Design review of an antibody Fv against a pPIWI-associating nuclease domain protein

The target was a predicted pPIWI-associating nuclease group 2 domain-containing protein from Alphaproteobacteria, possibly just one domain of it. The site covered a face of β-strands, the adjoining loops and a short helix near the C-terminus.

Target sequence: MSEIDEEKAQDLKERIVRILRATDVSTTDAWQDLSVLSFNTVVDSLETFEDEIFVTDKHFFGPILWHVTLNYDDDDGGITISESFPGKFEGELSDDGGTITVSQVTADTSSFYK

Starting Fv: VH: QVQLQQSGPEDVKPGASVKISCKASGYSSSFNRAHWNWVKQSPGKGLEWLAHIQSEDNKHYNPSLKSRATLTVDKSSSTVYLELRSLTSEDSSVYYCARKAVTAEKYYMDYWGQGTTVTVSS VL: DIVMTQTPSSLPVSLGDQASISCRSSQSLLIPPGITFLEWYLQKPGQSPKLLIYKLSNRASGVPDRFSGSGSGTDFTLKISRVEAEDLGIYYCFQTLQVPYTFGAGTKLELK

Backbone model:
Amino acid sequence: MSEIDEEKAQDLKERIVRILRATDVSTTDAWQDLSVLSFNTVVDSLETFEDEIFVTDKHFFGPILWHVTLNYDDDDGGITISESFPGKFEGELSDDGGTITVSQVTADTSSFYK
Amino acid sequence: QVQLQQSGPEDVKPGASVKISCKASGYSSSFNRAHWNWVKQSPGKGLEWLAHIQSEDNKHYNPSLKSRATLTVDKSSSTVYLELRSLTSEDSSVYYCARKAVTAEKYYMDYWGQGTTVTVSS
Amino acid sequence: DIVMTQTPSSLPVSLGDQASISCRSSQSLLIPPGITFLEWYLQKPGQSPKLLIYKLSNRASGVPDRFSGSGSGTDFTLKISRVEAEDLGIYYCFQTLQVPYTFGAGTKLELK
Repeated sequence: MSEIDEEKAQDLKERIVRILRATDVSTTDAWQDLSVLSFNTVVDSLETFEDEIFVTDKHFFGPILWHVTLNYDDDDGGITISESFPGKFEGELSDDGGTITVSQVTADTSSFYK
Repeated sequence: QVQLQQSGPEDVKPGASVKISCKASGYSSSFNRAHWNWVKQSPGKGLEWLAHIQSEDNKHYNPSLKSRATLTVDKSSSTVYLELRSLTSEDSSVYYCARKAVTAEKYYMDYWGQGTTVTVSS
Repeated sequence: DIVMTQTPSSLPVSLGDQASISCRSSQSLLIPPGITFLEWYLQKPGQSPKLLIYKLSNRASGVPDRFSGSGSGTDFTLKISRVEAEDLGIYYCFQTLQVPYTFGAGTKLELK
């Protein structure tokens, strides 16, 4: 693979990361699983792993890590727990490669209950 | 095989600082999806949790450290650092790093370093 | 801070005995979803601690089924159904509900 092709692949991954970090979590499938973990789940950050993003043809996918604050009520105050959950994303490039669309962003919270 | 390798022993004077490293080797690509913890053990005594880093923006420290500690992570090298400042003889201990995996399948401290002995003596 | 009180401090046994180690927390470690943030560790002489039990009763990978954890929100027990020589060492309970996370003082399982 040429040095130019490697530079273009790295630039694409950086663009994907920027779109992921700008994504409103409330619009994703991940929120369905995160929001139910506590009285008021707060997403503190989304961590990405650029070197683990794969692009095949016009399709891309990779892992993410959700860092959250879980809140539980009681009479005189609350319990606050900091936790993290794995997830993944995938998406598509337009036919001309000019548009990047993230089609799925998920969280796997099954570890919380095991 | 996966190992957490900590930096070697430190013999220092009161008031000095140390920076202990903890590096993963022989890892898979998912190894960095983890919370990193530090645990202290004084000679002949029990365990004390000192601090963890869940992400660069989310670190928690035991108040017993009295703001004398700083955790950092270099994700590209899978290395965690604990800096301890203003050392006294009470800081003479073995310091362990421990990894807590954050995956759908594992969510406990599954790997521990070999420990780093810090000796503070005048 | 959540205080973890562990008893006994020393537990002399013969190989093949059942052993029981108790731990009590100063506040409940149970949250409304039914999850208890309690762990058990074993530290053998000259070694790093090793996880045995997480979330009250789940055995970590590779831990034999002779180890079992149980308890309530504040009272916890680690049982070893048949002690083997490899089980000797110091056992710690550990809470991960609230920072600072805290260990019990340890229970030394040793031969009579």

All structures and binding outcomes here were computed, and none was measured. Binder residues are marked VH or VL and numbered sequentially along each chain, not by an antibody scheme. Each step was compared with the parent, meaning the best design up to that point.

The first step was VH Tyr107→His, at a CDR-H3 position with no steady target contact. Once it was introduced, the predicted interaction weakened sharply, and the swap was dropped. The variant could not be placed on the target with confidence, so no contacts explained the loss.

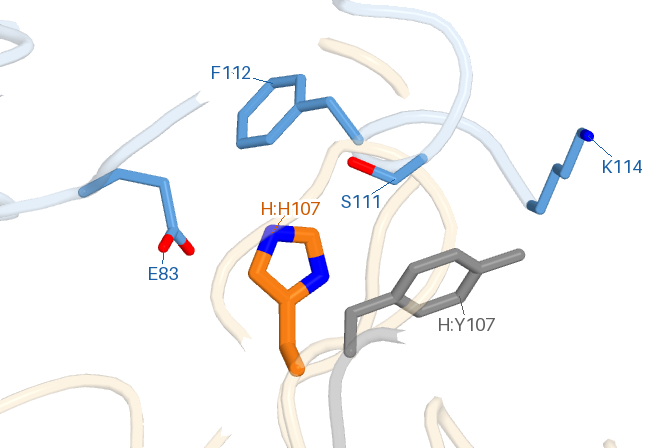
VH Tyr107→His is overlaid on the parent's pose near target Glu83, Ser111, Phe112 and Lys114, with the old side chain gray, the new one orange and target residues blue. Dashes in these pictures mark polar contacts in a single prediction; a bond that most other predictions lack is treated as absent in the text.

Next came VL Ile31→Thr/Pro32→Asn in CDR-L1. Both old residues lay against target Tyr72, and the isoleucine also reached Ile81 and Phe112. Relative to the parent, the pair made the modelled interaction much weaker and was discarded. No reliable pose emerged. Polar side chains probably suited this hydrophobic patch poorly, and losing proline may have loosened the loop, but the two effects were not separated.

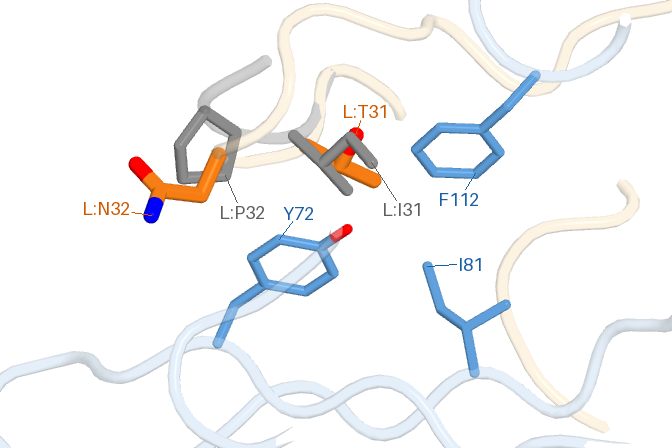
VL Ile31→Thr/Pro32→Asn is overlaid on the parent's pose beside target Tyr72, Ile81 and Phe112.

VH Lys100→Leu changed a CDR-H3 residue that had no consistent partner on the target. In silico, affinity declined steeply, and the lysine stayed. The pose was again uncertain, though removing a positive charge near target Glu83 may have mattered.

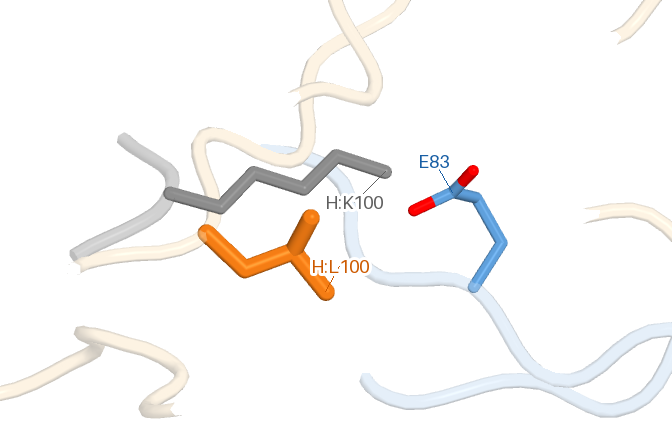
VH Lys100→Leu is overlaid on the parent's pose near target Glu83.

The fourth step was VH Gln54→Glu/Tyr107→His. The CDR-H2 glutamine had hydrogen-bonded to the backbone of target Ser82, while the tyrosine had no steady contact. The binder bearing both swaps was predicted to stick better and became the parent. VH Glu54 and Asn58 hydrogen-bonded to target Ser82, VH His107 to Glu83, Ser84 and Ser111, and VH Lys100 formed a salt bridge with Glu83. Since the histidine alone had fared badly, the gain seemed to need the glutamate, by itself or in combination.

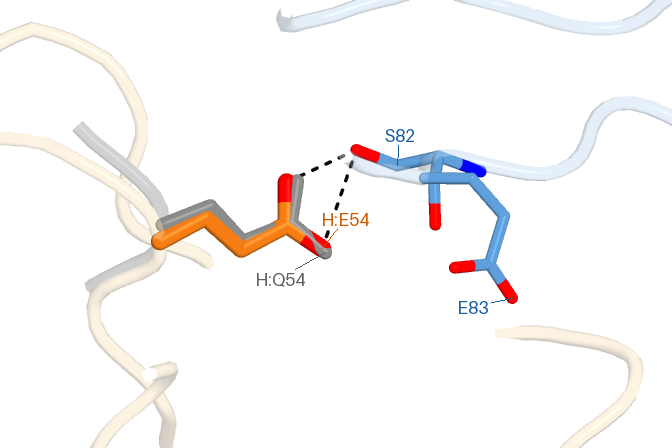
VH Gln54→Glu is shown with target Ser82 and Glu83.

VL Phe37→Leu altered a CDR-L1 residue that rested on target Ile81. With the leucine in place, the computed interaction weakened, so the phenylalanine was retained. Leucine only grazed Ile81, and the hydrogen bonds from VH Glu54 and Asn58 to target Ser82 disappeared. The smaller side chain probably left this part of the interface underfilled.

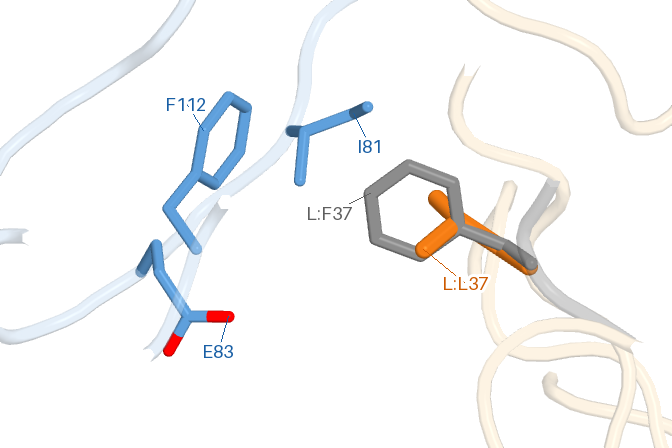
VL Phe37→Leu is shown with target Ile81, Glu83 and Phe112.

VH Asn32→Arg replaced a CDR-H1 residue lying against target Phe49. It made the predicted interaction stronger than the parent's and was carried forward. Arginine kept that contact and added salt bridges to target Asp51 and Glu52. A long, positive side chain apparently suited this acidic loop well enough to outweigh two hydrogen bonds lost elsewhere, including that of VH Glu54 to target Ser82.

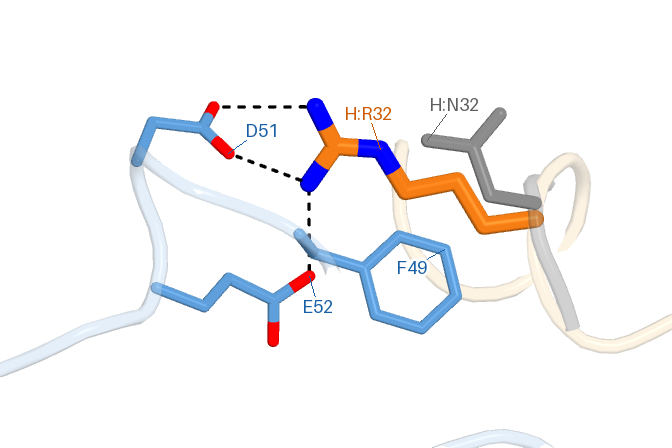
VH Asn32→Arg is shown with target Phe49, Asp51 and Glu52.

The seventh step was VH Arg33→Phe/His107→Asn. The arginine had touched target Phe49 and paired with Glu52, while the histidine had hydrogen-bonded to Glu83 and Ser111 and leaned on Phe85. Computed affinity improved, and this variant became the parent. VH Phe33 nestled among target Phe49, Ile64, Leu65 and Pro86. VH Asn107 kept only a hydrogen bond to Glu83, and the backbone of VH Ala104 gained one to Ser110. Covering a hydrophobic patch while VH Arg32 served the acidic loop was a plausible benefit, but neither swap was tested alone.

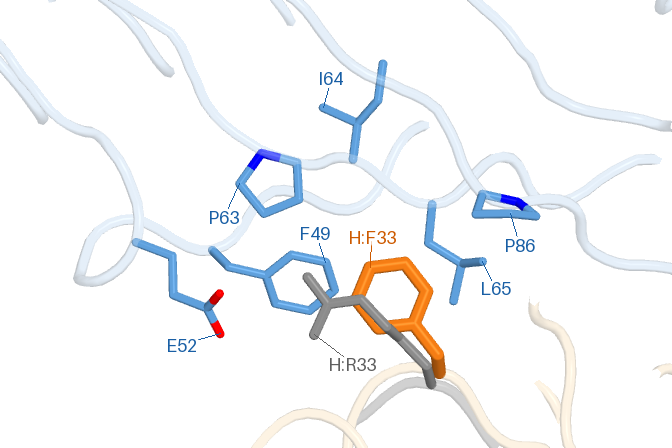
VH Arg33→Phe is shown with target Phe49, Glu52, Pro63, Ile64, Leu65 and Pro86.

VH Glu56→Asp shortened a CDR-H2 side chain that had no steady target contact. This binder was predicted to stick far worse than the parent and was set aside. The aspartate hydrogen-bonded to target Ser45 and touched His67, but VH His35 lost its packing against Glu83 and Ser84, and VH Glu54 left Ser82. The new contacts may have drawn the loop away from that central strand.

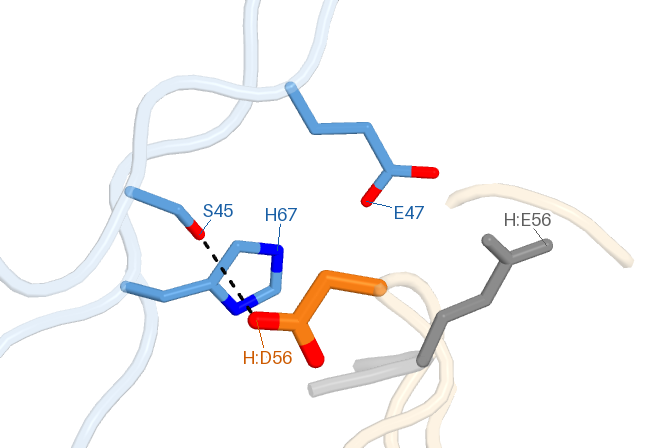
VH Glu56→Asp is shown with target Ser45, Glu47 and His67.

VH Glu56→Asp/Lys106→Ile combined that swap with one in CDR-H3, where the lysine only brushed target Ser111. Once both were introduced, the modelled interaction weakened greatly, and neither was kept. The isoleucine also just brushed Ser111. VH Asp56 again reached target Ser45 and now lay against the like-charged Glu47, while VH His35 again lost its packing. The resemblance to the previous step pointed to the aspartate.

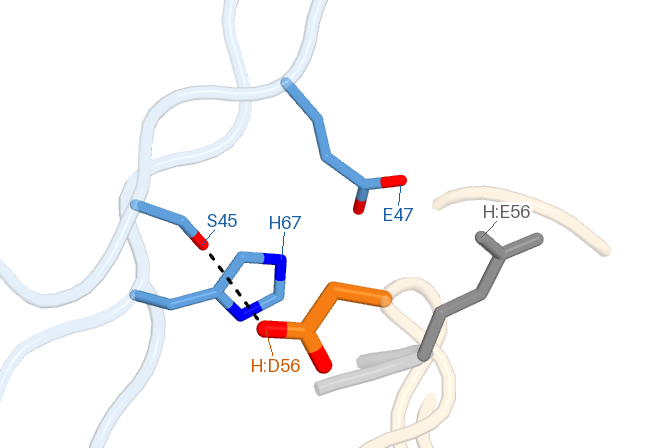
VH Glu56→Asp is shown with target Ser45, Glu47 and His67 in the double variant.

VH His60→Tyr changed a CDR-H2 residue in faint contact with target Ser82. Relative to the parent, it made the predicted interaction weaker, so the histidine remained. Tyrosine lay against Ser82 and hydrogen-bonded to it, with no evident loss elsewhere. The contacts did not account for the decline.

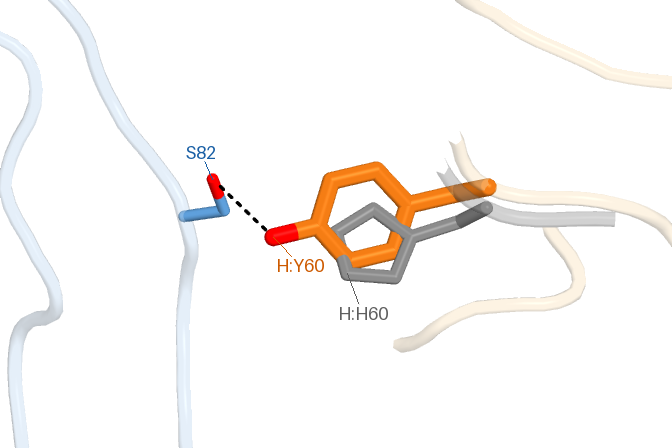
VH His60→Tyr is shown with target Ser82.

VH Glu54→Gln restored the starting residue where the glutamate sat against target Ser82. In silico, affinity fell far below the parent's, and the glutamate stayed. Glutamine regained its hydrogen bond to the Ser82 backbone, while VH His35 lost contact with target Glu83. This step isolated a preference for glutamate, consistent with the fourth. Its charge may have helped arrange neighbouring binder residues, since direct contacts offered little explanation.

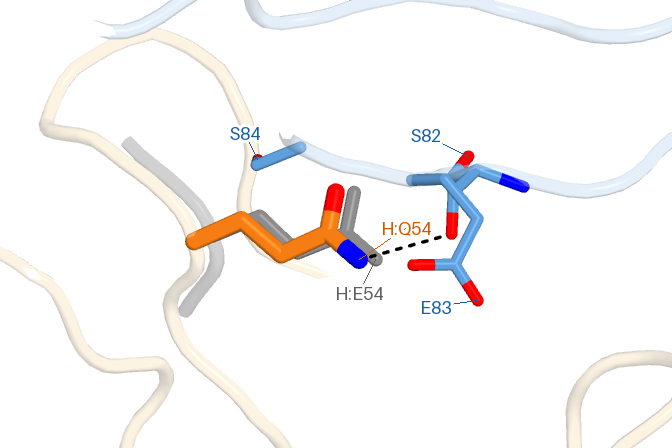
VH Glu54→Gln is shown with target Ser82, Glu83 and Ser84.

The twelfth step was VH Arg32→Ala/Ala104→Leu. The arginine had touched target Phe49 and bridged to Asp51 and Glu52. The CDR-H3 alanine had rested on Asp108, its backbone hydrogen-bonding to Ser110 and Lys114. The variant was expected to stick much worse than the parent and was dropped. VH Ala32 kept only the Phe49 contact, and VH Leu104 touched target Pro86 and Asp108 but lost both backbone bonds. Either swap could have been responsible.

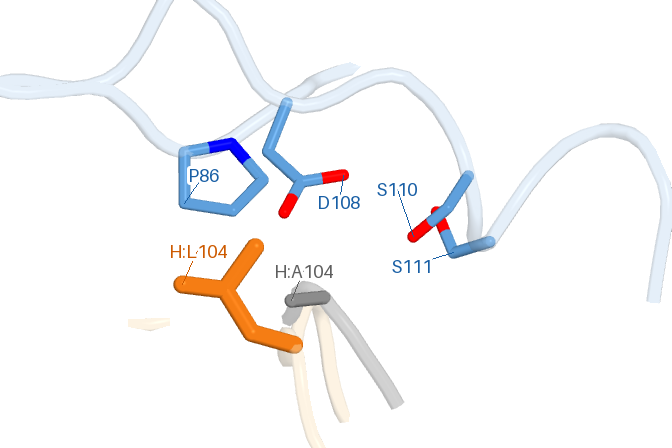
VH Ala104→Leu is shown with target Pro86, Asp108, Ser110 and Ser111.

VH Arg32→Asn changed that same salt-bridging arginine on its own. With asparagine restored, the predicted interaction weakened sharply, so the parent stood. Contact with target Phe49 survived, but the bridges to Asp51 and Glu52 vanished, as did the one from VH Lys100 to Glu83. With the sixth step, this suggested that the positive charge helped anchor the wider interface.

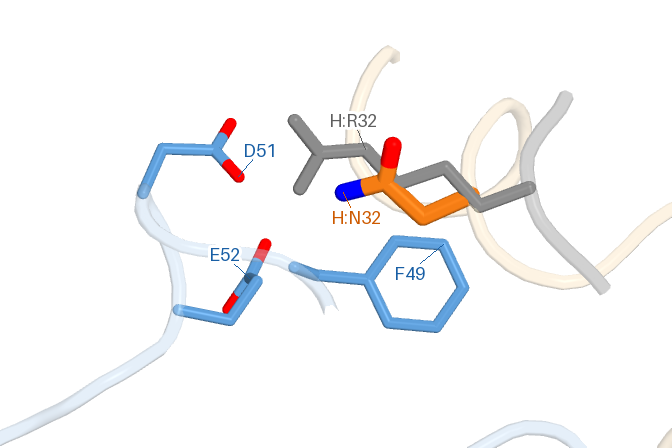
VH Arg32→Asn is shown with target Phe49, Asp51 and Glu52.

VH Lys106→Ile was then tried alone, at the position that skimmed target Ser111. It made the computed interaction neither appreciably stronger nor weaker and was not adopted. Isoleucine remained just as peripheral, and the VH Ala104 backbone traded a hydrogen bond to target Ser110 for one to Ser111. This supported blaming VH Asp56 for the ninth step's loss.

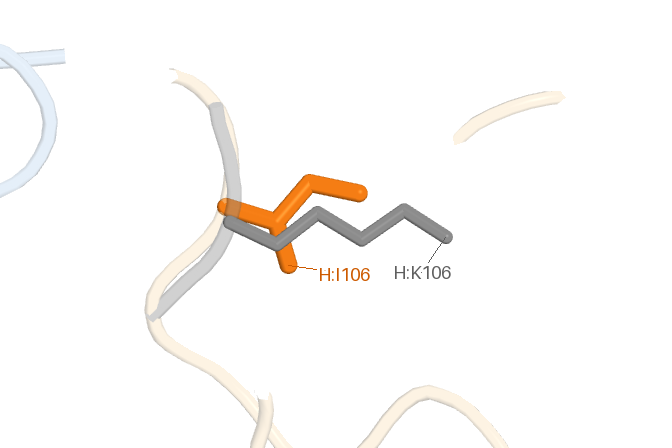
VH Lys106→Ile is shown with no target residue close enough to be drawn.

The best design overall came from the seventh step and carried VH Asn32→Arg/Arg33→Phe/Gln54→Glu/Tyr107→Asn. It was predicted to bind far better than the starting Fv, with a confidently modelled interface.

Final Fv: VH: QVQLQQSGPEDVKPGASVKISCKASGYSSSFRFAHWNWVKQSPGKGLEWLAHIESEDNKHYNPSLKSRATLTVDKSSSTVYLELRSLTSEDSSVYYCARKAVTAEKNYMDYWGQGTTVTVSS VL: DIVMTQTPSSLPVSLGDQASISCRSSQSLLIPPGITFLEWYLQKPGQSPKLLIYKLSNRASGVPDRFSGSGSGTDFTLKISRVEAEDLGIYYCFQTLQVPYTFGAGTKLELK

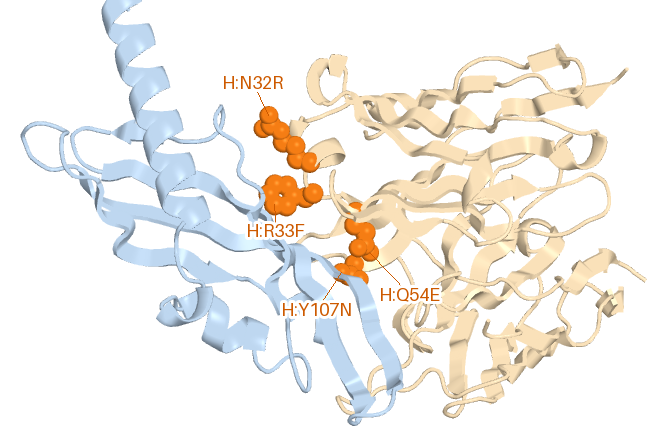
The final complex is shown with the target pale blue, the binder pale orange and the side chains that differ from the start as orange spheres.

At the target's acidic loop, the predictions favored arginine at VH 32, reaching Asp51 and Glu52, beside an aromatic VH Phe33 over Phe49, Ile64, Leu65 and Pro86. Along target Ser82 to Ser84, they favored glutamate at VH 54, with VH His35, Lys100 and Asn107 supplying polar and charged partners. The hydrophobic patch of target Tyr72, Ile81 and Phe112 was best served by nonpolar VL Ile31 and Pro32 and a full aromatic ring at VL 37. Phe33 and Asn107 in VH were supported only as a pair, and the small VH Ala104 beside the target's helix was never varied alone.

The predictions disfavored removing the charge at VH 32, 54 or 100, making the VL 31 and 32 pair polar, and shrinking VL Phe37. They also disfavored aspartate at VH 56 and tyrosine at VH 60, although each added a hydrogen bond to the target.